Engineer: The binder covers a mostly helical surface of a tetratricopeptide repeat protein from Cystobacterineae, where charged side chains mix with small and hydrophobic ones.

The target sequence is: MSLRKDFIERAIEQFVAAIASILRARKEKRYGDARALIRETALSVLGMEYGTLTLADAESTSRLLGTHARVRMLARLVREDGELMREQGDPLTADSRFLLALELYLEAVSLGLNPDTEDATAIAELRGVTDPAALSERHQRMLAQA

The starting antibody Fv is: VH: QVQLQESGPGLVKPSETLSLTCTVSGFSISRAYNHWVRQAPGKGLEWLGVIFPSGITTYNTPFTSRLTISVDTSKNQFSLKLSSVTAADTAVYYCARGIDGAFDHWGQGTLVTVSS VL: EIVLTQSPDFQSVTPKEKVTITCRASQSVEDDLHWYQQKPDQSPKLLIKHASTLVSGIPSRFSGSGSGTDFTLTINSLEAEDAATYYCQQGLNGRSTFGQGTKLEIK

In silico complex, binder last:
Amino acid sequence: MSLRKDFIERAIEQFVAAIASILRARKEKRYGDARALIRETALSVLGMEYGTLTLADAESTSRLLGTHARVRMLARLVREDGELMREQGDPLTADSRFLLALELYLEAVSLGLNPDTEDATAIAELRGVTDPAALSERHQRMLAQA
Amino acid sequence: QVQLQESGPGLVKPSETLSLTCTVSGFSISRAYNHWVRQAPGKGLEWLGVIFPSGITTYNTPFTSRLTISVDTSKNQFSLKLSSVTAADTAVYYCARGIDGAFDHWGQGTLVTVSS
Amino acid sequence: EIVLTQSPDFQSVTPKEKVTITCRASQSVEDDLHWYQQKPDQSPKLLIKHASTLVSGIPSRFSGSGSGTDFTLTINSLEAEDAATYYCQQGLNGRSTFGQGTKLEIK
Repeated sequence: MSLRKDFIERAIEQFVAAIASILRARKEKRYGDARALIRETALSVLGMEYGTLTLADAESTSRLLGTHARVRMLARLVREDGELMREQGDPLTADSRFLLALELYLEAVSLGLNPDTEDATAIAELRGVTDPAALSERHQRMLAQA
Repeated sequence: QVQLQESGPGLVKPSETLSLTCTVSGFSISRAYNHWVRQAPGKGLEWLGVIFPSGITTYNTPFTSRLTISVDTSKNQFSLKLSSVTAADTAVYYCARGIDGAFDHWGQGTLVTVSS
Repeated sequence: EIVLTQSPDFQSVTPKEKVTITCRASQSVEDDLHWYQQKPDQSPKLLIKHASTLVSGIPSRFSGSGSGTDFTLTINSLEAEDAATYYCQQGLNGRSTFGQGTKLEIK
């Protein structure tokens, strides 16, 4: 029986559609809609409230999620949240989100993610807007090895 | 020119499924948050749930086991099914368009009576 | 669940007077608070969005204020046509709740 495989495929499909909708809402400056969709996507696809997932440090959250695929999904949602905060004139929250997103991408790689072009672009962009000294020592080492 | 219109049976027997459709014109349902709201006679407004552009649904807590909201993008329609109805589900049912948290356009509402 | 509590439940008002209706949220809804007017046998009509933004086509005698947990709808010079029930609604994070409503009548 492949019920687990069917569930995983539906979650991936929902995630891909959600990202497209979030990007469209942001492009149309519907920031409330984009923010709501980030939160409902985390709950639907990852099974936990977005606020809970972003409360702990990246290493703890990575262990909770357990797979590089789920950690990568969260990293993407957190990065989009950072973009929303930046566009709405909240640079402190945006910087916090970009830092967390970068750390989550690094955790996904340590769990076995083979970055595609989009992942590599995201990591490069996040490195460009993140103070290296703000990273934990664990994540600073991960970047040095990359 | 945004318009929403509810349709469906006005009378439903207890324990059966209430089924309504909202037909939308003037915008694509794939670009908005599509909500259902109801109002029991003489009572206030009660939010039932939403279907997001992604296809994800979120339901008000009391309805999570009984409510299904779905979409048919080819017809620009979204639908409500509420199972196992009782007299407490008698209400006017509205569909509404949600933009950034506000409901800026509403259907005219349809009364559904649950009665033997 | 975010609970919205309106005050008063009911108010009888003389035309031309100022009316104030309040809405208190059980936790912060930021500015994601909206006001509706509903007349008997009609659909709700959006008056104010995001606490203070007047919707196009709504008379300027309506205004809204507040943020966080405390919000106010004001009708500056009441007209007979304003007799209706008024609801506040929050839409934070894609979920919604309504206040219990405030019924406004003309003396």

How should I read the comparisons?

Analyst: Every structure and every effect of a mutation is computed, and none is measured. Each variant is compared with the template, the best design so far. Binder residues carry VH or VL, and the rest belong to the target. Numbering runs sequentially along each chain, without an antibody scheme.

Engineer: Would VH T58N + VL E30W be a step backward?

Analyst: Yes, predicted binding worsens greatly. In the template, VH Thr58 hydrogen-bonds to Glu40, and VL Glu30 forms a salt bridge with Arg35. Tryptophan cannot keep that charge pair, but the variant has no reliable placement on the target, and neither mutation can be blamed alone.

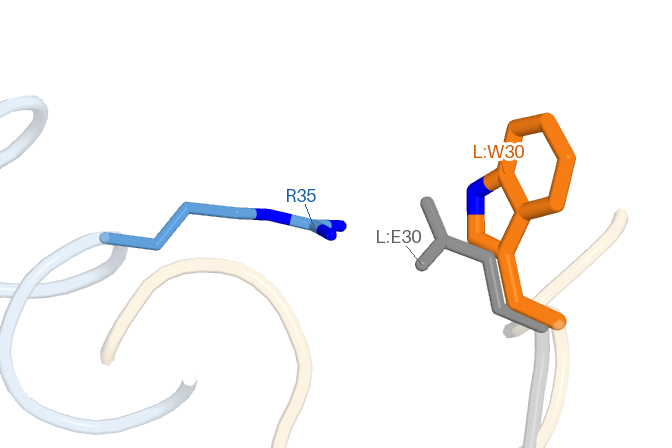
VL E30W is overlaid on the template's pose, with the old side chain gray, the new one orange and target Arg35 blue. Only one of the repeated predictions is pictured each time, with dashes for its possible hydrogen bonds; the description keeps to bonds found in a majority of the models.

Engineer: Is VH P53S + VL L54S expected to increase affinity?

Analyst: No, a large decrease is expected. VH Pro53 only grazes Ser21, and VL Leu54 makes no consistent contact with the target. The variant's position is uncertain, and such sparse contacts do not explain the loss.

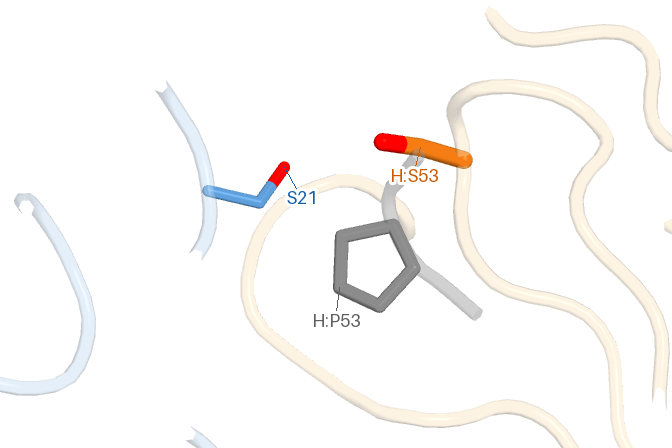
VH P53S is overlaid on the template's pose beside target Ser21.

Engineer: Describe the predicted binding consequence of VH I56K + VH T58N.

Analyst: Decline, and a steep one. VH Ile56 rests against Thr41 and Ser44, while VH Thr58 bonds to Glu40. With both replaced, no dependable binding arrangement emerges. VH T58N has now appeared in two poor variants, though never by itself.

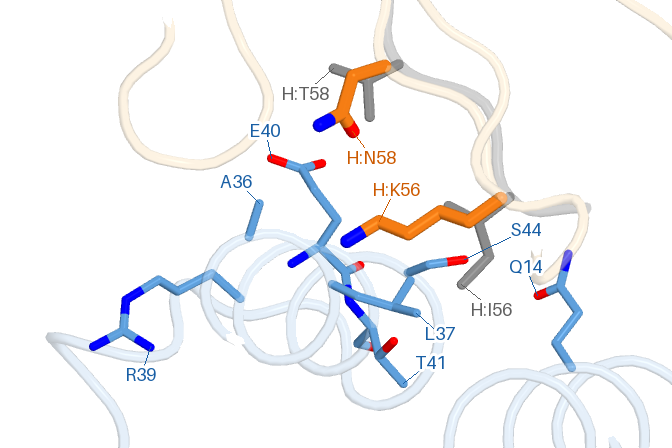
VH I56K + VH T58N is overlaid on the template's pose near target Glu40, Thr41 and Ser44.

Engineer: Tell me whether VH F52R + VH D100Y improves affinity.

Analyst: No, modelled affinity drops. VH Phe52 lies against Ala36, Leu37 and Glu40, and VH Asp100 hydrogen-bonds to the backbone of Gly32 and Asp33. The variant docks differently, with VH Arg52 forming a salt bridge to Glu40 and VH Tyr100 touching Asp33 and Leu37. The new charge pair apparently cannot make up for what is lost.

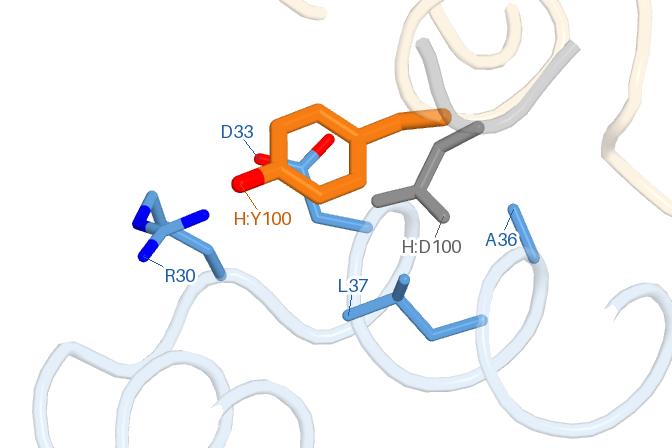
VH D100Y is shown near target Asp33 and Leu37, with the template overlaid on the new pose.

Engineer: Would VH Y33W + VH I56L set the binder back?

Analyst: No, the prediction is more like standing still. VH Tyr33 hydrogen-bonds to the backbone of target Asp33. Tryptophan gives up that bond but adds contact with Ala36 and Leu37, while VH Leu56 keeps Ser44 and loses Thr41. Gains and losses may cancel, and the template stays.

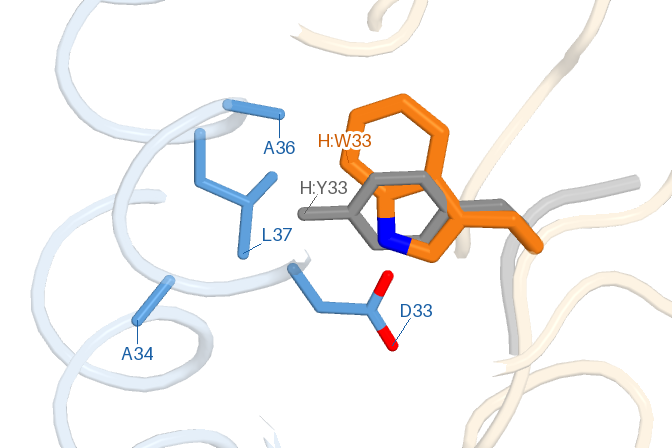
VH Y33W is shown with target Asp33, Ala36 and Leu37.

Engineer: Should we expect higher affinity from VH Y33N?

Analyst: Yes, a large increase is expected. Where tyrosine presses against target Asp33 and bonds to its backbone, VH Asn33 hydrogen-bonds to its side chain. VL Asn93 also gains a hydrogen bond to Arg35. A compact amide probably suits this aspartate better than either aromatic ring does. This variant becomes the template.

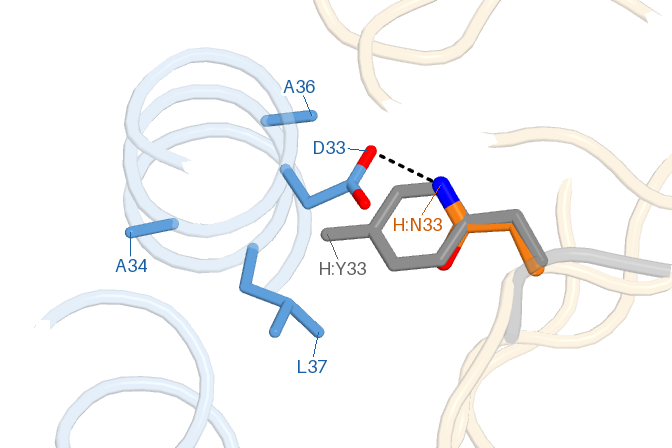
VH Y33N is shown with target Asp33, Ala36 and Leu37.

Engineer: What is predicted for VH S30Y + VH F52N?

Analyst: Decline, by a wide margin. VH Ser30 only brushes Arg24, whereas VH Phe52 sits against Leu37 and Glu40. The variant cannot be placed with confidence. Losing the ring is a plausible cause, although this pair does not isolate it.

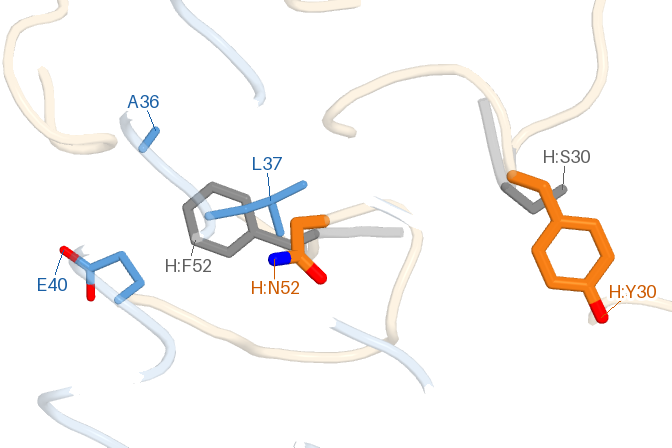
VH S30Y + VH F52N is overlaid on the template's pose with target Ala36, Leu37 and Glu40.

Engineer: Does VH F52T alone improve affinity?

Analyst: No, computed affinity drops sharply, and no trustworthy pose emerges. Here the loss belongs to one position. Phenylalanine offers a broad nonpolar face to Leu37 and Glu40, and threonine is probably too short to cover that surface.

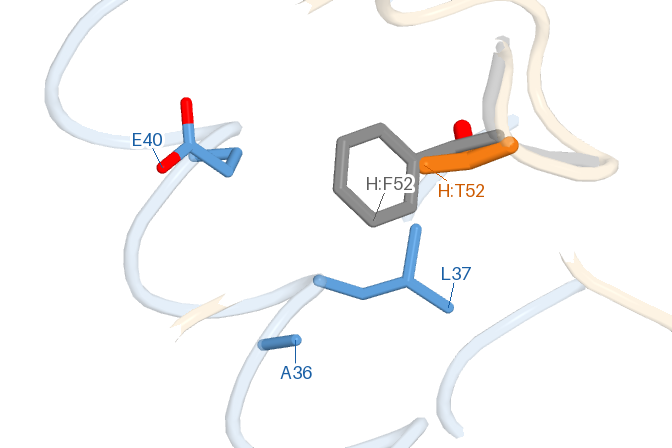
VH F52T is overlaid on the template's pose near target Ala36, Leu37 and Glu40.

Engineer: Would VH R31D + VH P53S be a step backward?

Analyst: No, it is a predicted step forward. VH Arg31 pairs with Glu28 but sits close to the positive Arg24. Aspartate reverses this, forming a salt bridge with Arg24 while lying near the negative Glu28. VH Ser53, like the proline, only skims Ser21 and Leu37. Next door, VH Ser54 gains a backbone hydrogen bond to Ser21 and loses contact with Ala17, while VH Thr58 loses its packing against Glu40.

Arg24 may be the better charge partner, or removing proline may let the loop adjust, but the effects cannot be separated. Both mutations enter the template.

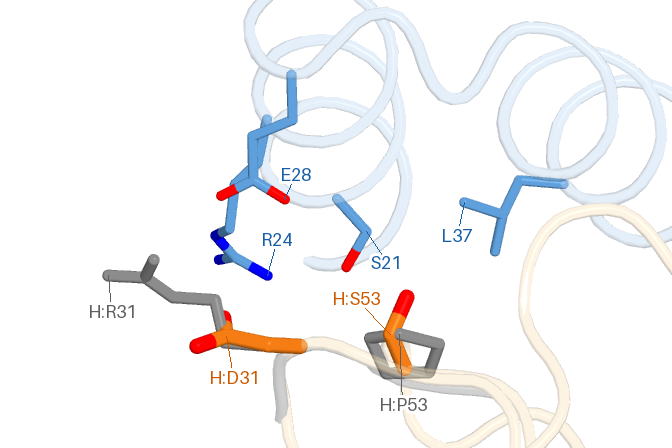
VH R31D + VH P53S is shown with target Ser21, Arg24, Glu28 and Leu37.

Engineer: Is VH S54Y expected to raise affinity?

Analyst: No, a large decrease is expected. VH Ser54 nestles against Ala18 and bonds through its backbone to Ser21. Tyrosine loses both interactions and touches Ala17 instead, though VH Thr58 regains its packing against Glu40. The ring may be too bulky for the loop's close approach to this helix.

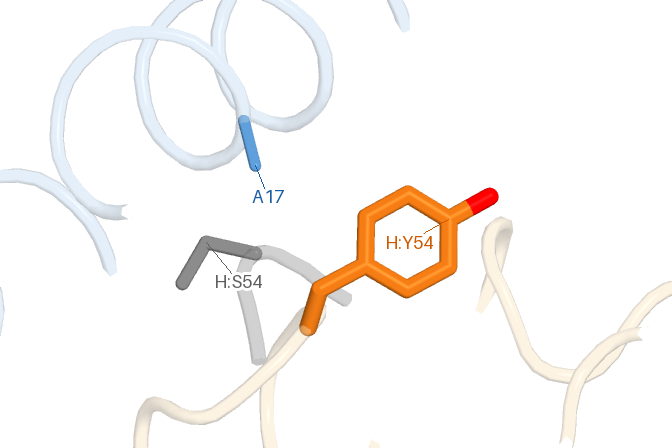
VH S54Y is shown beside target Ala17, with the template overlaid on the new pose.

Engineer: Sum up the predicted effect of VH S54H.

Analyst: Decline, again a large one. Histidine keeps Ala18, reaches Leu37 and hydrogen-bonds to Thr41. However, the bond to Ser21 disappears, and VH Ile56 loses contact with Glu40. The added contacts seem to be worth less than the fit that serine allows.

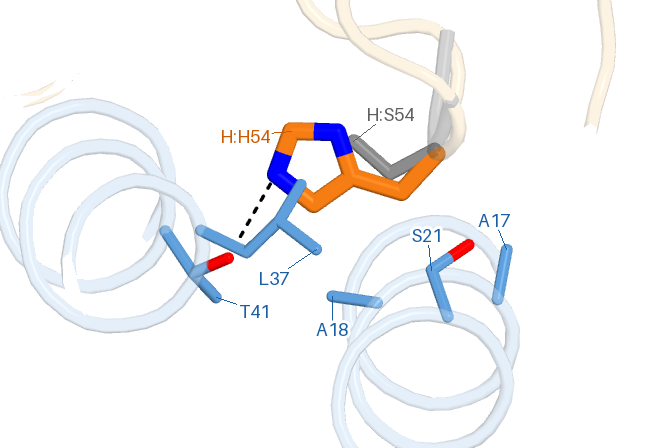
VH S54H is shown with target Ala18, Ser21, Leu37 and Thr41.

Engineer: Tell me whether VH F52Y + VH D100Y improves affinity.

Analyst: No, predicted affinity falls a long way. The binder docks differently, with VH Tyr52 meeting Leu43 and Ser44 instead of Leu37 and Glu40. VH Tyr100 lies against Asp33 and Leu37, without the aspartate's hydrogen bonds to the target backbone. Both variants containing VH D100Y shift the pose, which suggests those bonds position the binder, but both also replace VH Phe52.

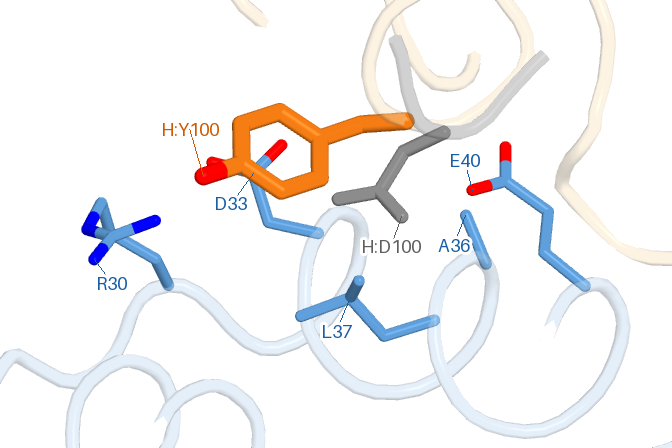
VH D100Y is shown near target Arg30, Asp33 and Leu37, with the template overlaid on the new pose.

Engineer: Would VH I56Y + VH I99D be a setback?

Analyst: Yes, modelled binding is much worse. VH Tyr56 keeps the isoleucine's contacts with Gln14, Thr41 and Ser44 but loses Glu40. VH Ile99 leans on Arg30, whereas VH Asp99 gives that up and brings negative charge close to target Asp33. The hydrogen bond from VH Asn33 to that aspartate also goes. Repulsion is a reasonable explanation, though the tyrosine may contribute.

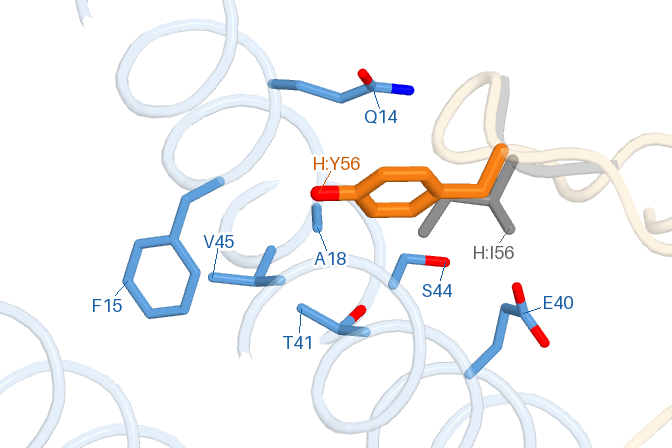
VH I56Y is shown with target Gln14, Glu40, Thr41 and Ser44.

Engineer: Is an affinity gain expected from VH I56K + VL N93F?

Analyst: No, a large loss is expected. VH Lys56 touches Glu40 and Ser44 but loses Gln14 and Thr41, and it forms no salt bridge. VL Phe93 lies against Arg35 and Arg39 but cannot supply the asparagine's hydrogen bond to Arg39. Either change, or both, could be responsible.

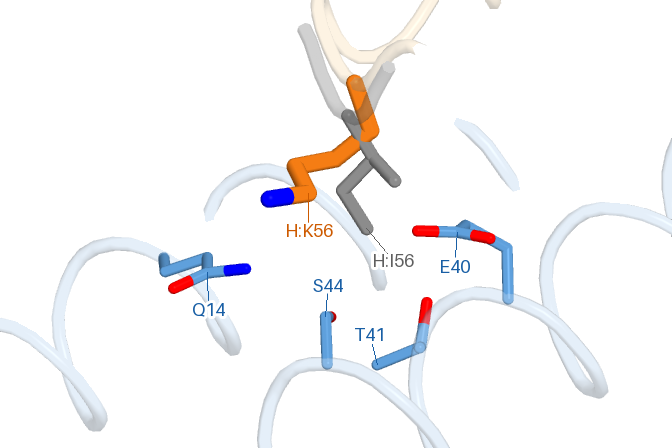
VH I56K is shown with target Gln14, Glu40, Thr41 and Ser44.

Engineer: Give me a verdict on the predicted binding consequence of VH I56L.

Analyst: None. It ranks about level with the template, which is retained. Leucine meets Gln14, Glu40, Thr41 and Ser44 just as isoleucine does, and VH Asp100 adds packing against Gly32. This patch appears to accept either of these similarly sized aliphatic side chains.

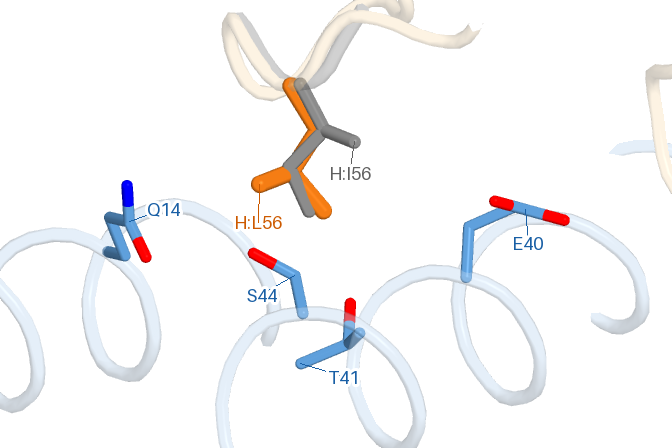
VH I56L is shown with target Gln14, Glu40, Thr41 and Ser44.

Engineer: Does VH S54D improve affinity?

Analyst: No, computed affinity drops heavily. Serine contacts Ala18 and Ser21, but the variant's placement is too uncertain to assign new contacts. Aspartate is larger and charged, and may be costly to bury beside alanine. Together with tyrosine and histidine, it suggests that this site prefers something small and neutral.

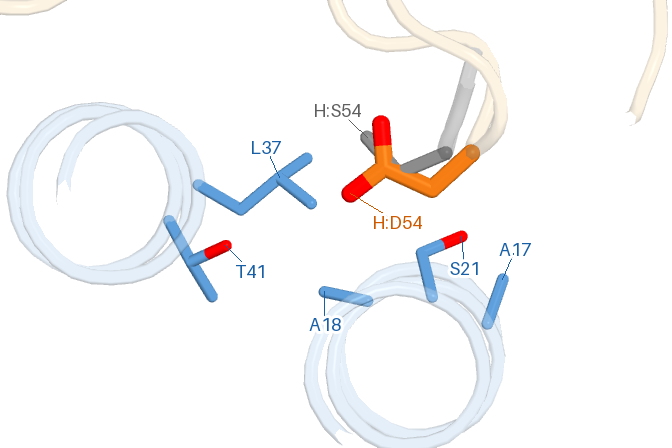
VH S54D is overlaid on the template's pose near target Ala17, Ala18 and Ser21.

Engineer: Which design ranks highest overall?

Analyst: The one carrying VH R31D + VH Y33N + VH P53S. Its predicted binding is far better than that of the starting design, and its interface is modelled with confidence.

Its sequence is: VH: QVQLQESGPGLVKPSETLSLTCTVSGFSISDANNHWVRQAPGKGLEWLGVIFSSGITTYNTPFTSRLTISVDTSKNQFSLKLSSVTAADTAVYYCARGIDGAFDHWGQGTLVTVSS VL: EIVLTQSPDFQSVTPKEKVTITCRASQSVEDDLHWYQQKPDQSPKLLIKHASTLVSGIPSRFSGSGSGTDFTLTINSLEAEDAATYYCQQGLNGRSTFGQGTKLEIK

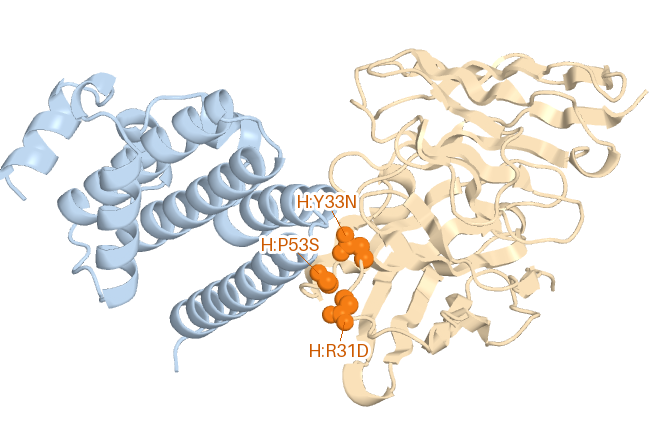
The whole final complex shows the target in pale blue and the binder in pale orange, with the side chains of VH R31D + VH Y33N + VH P53S as orange spheres.

Engineer: What does this target want from a binder?

Analyst: The predictions favor compact polar partners around target Asp33. VH Asn33 bonds to its side chain and is the only gain traced to a single mutation. VH Asp100 bonds to the nearby backbone, and VH Ile99 rests on Arg30. In the second VH binding loop, the favored set is a nonpolar ring at VH Phe52, a small neutral residue at VH Ser54, and isoleucine or leucine at VH position 56.

Around these, the best model pairs VH Asp31 with Arg24, VL Glu30 with Arg35 and VL Arg95 with Glu40. It also has hydrogen bonds from VH Thr58 to Glu40 and from VL Asn93 to Arg39. None of these binder residues is varied alone, so their individual worth is less certain.

The predictions argue most directly against adding bulk or charge at VH position 54 and against shrinking VH Phe52. Paired mutations also caution against lysine at VH position 56, an acid at VH position 99 and tyrosine at VH position 100.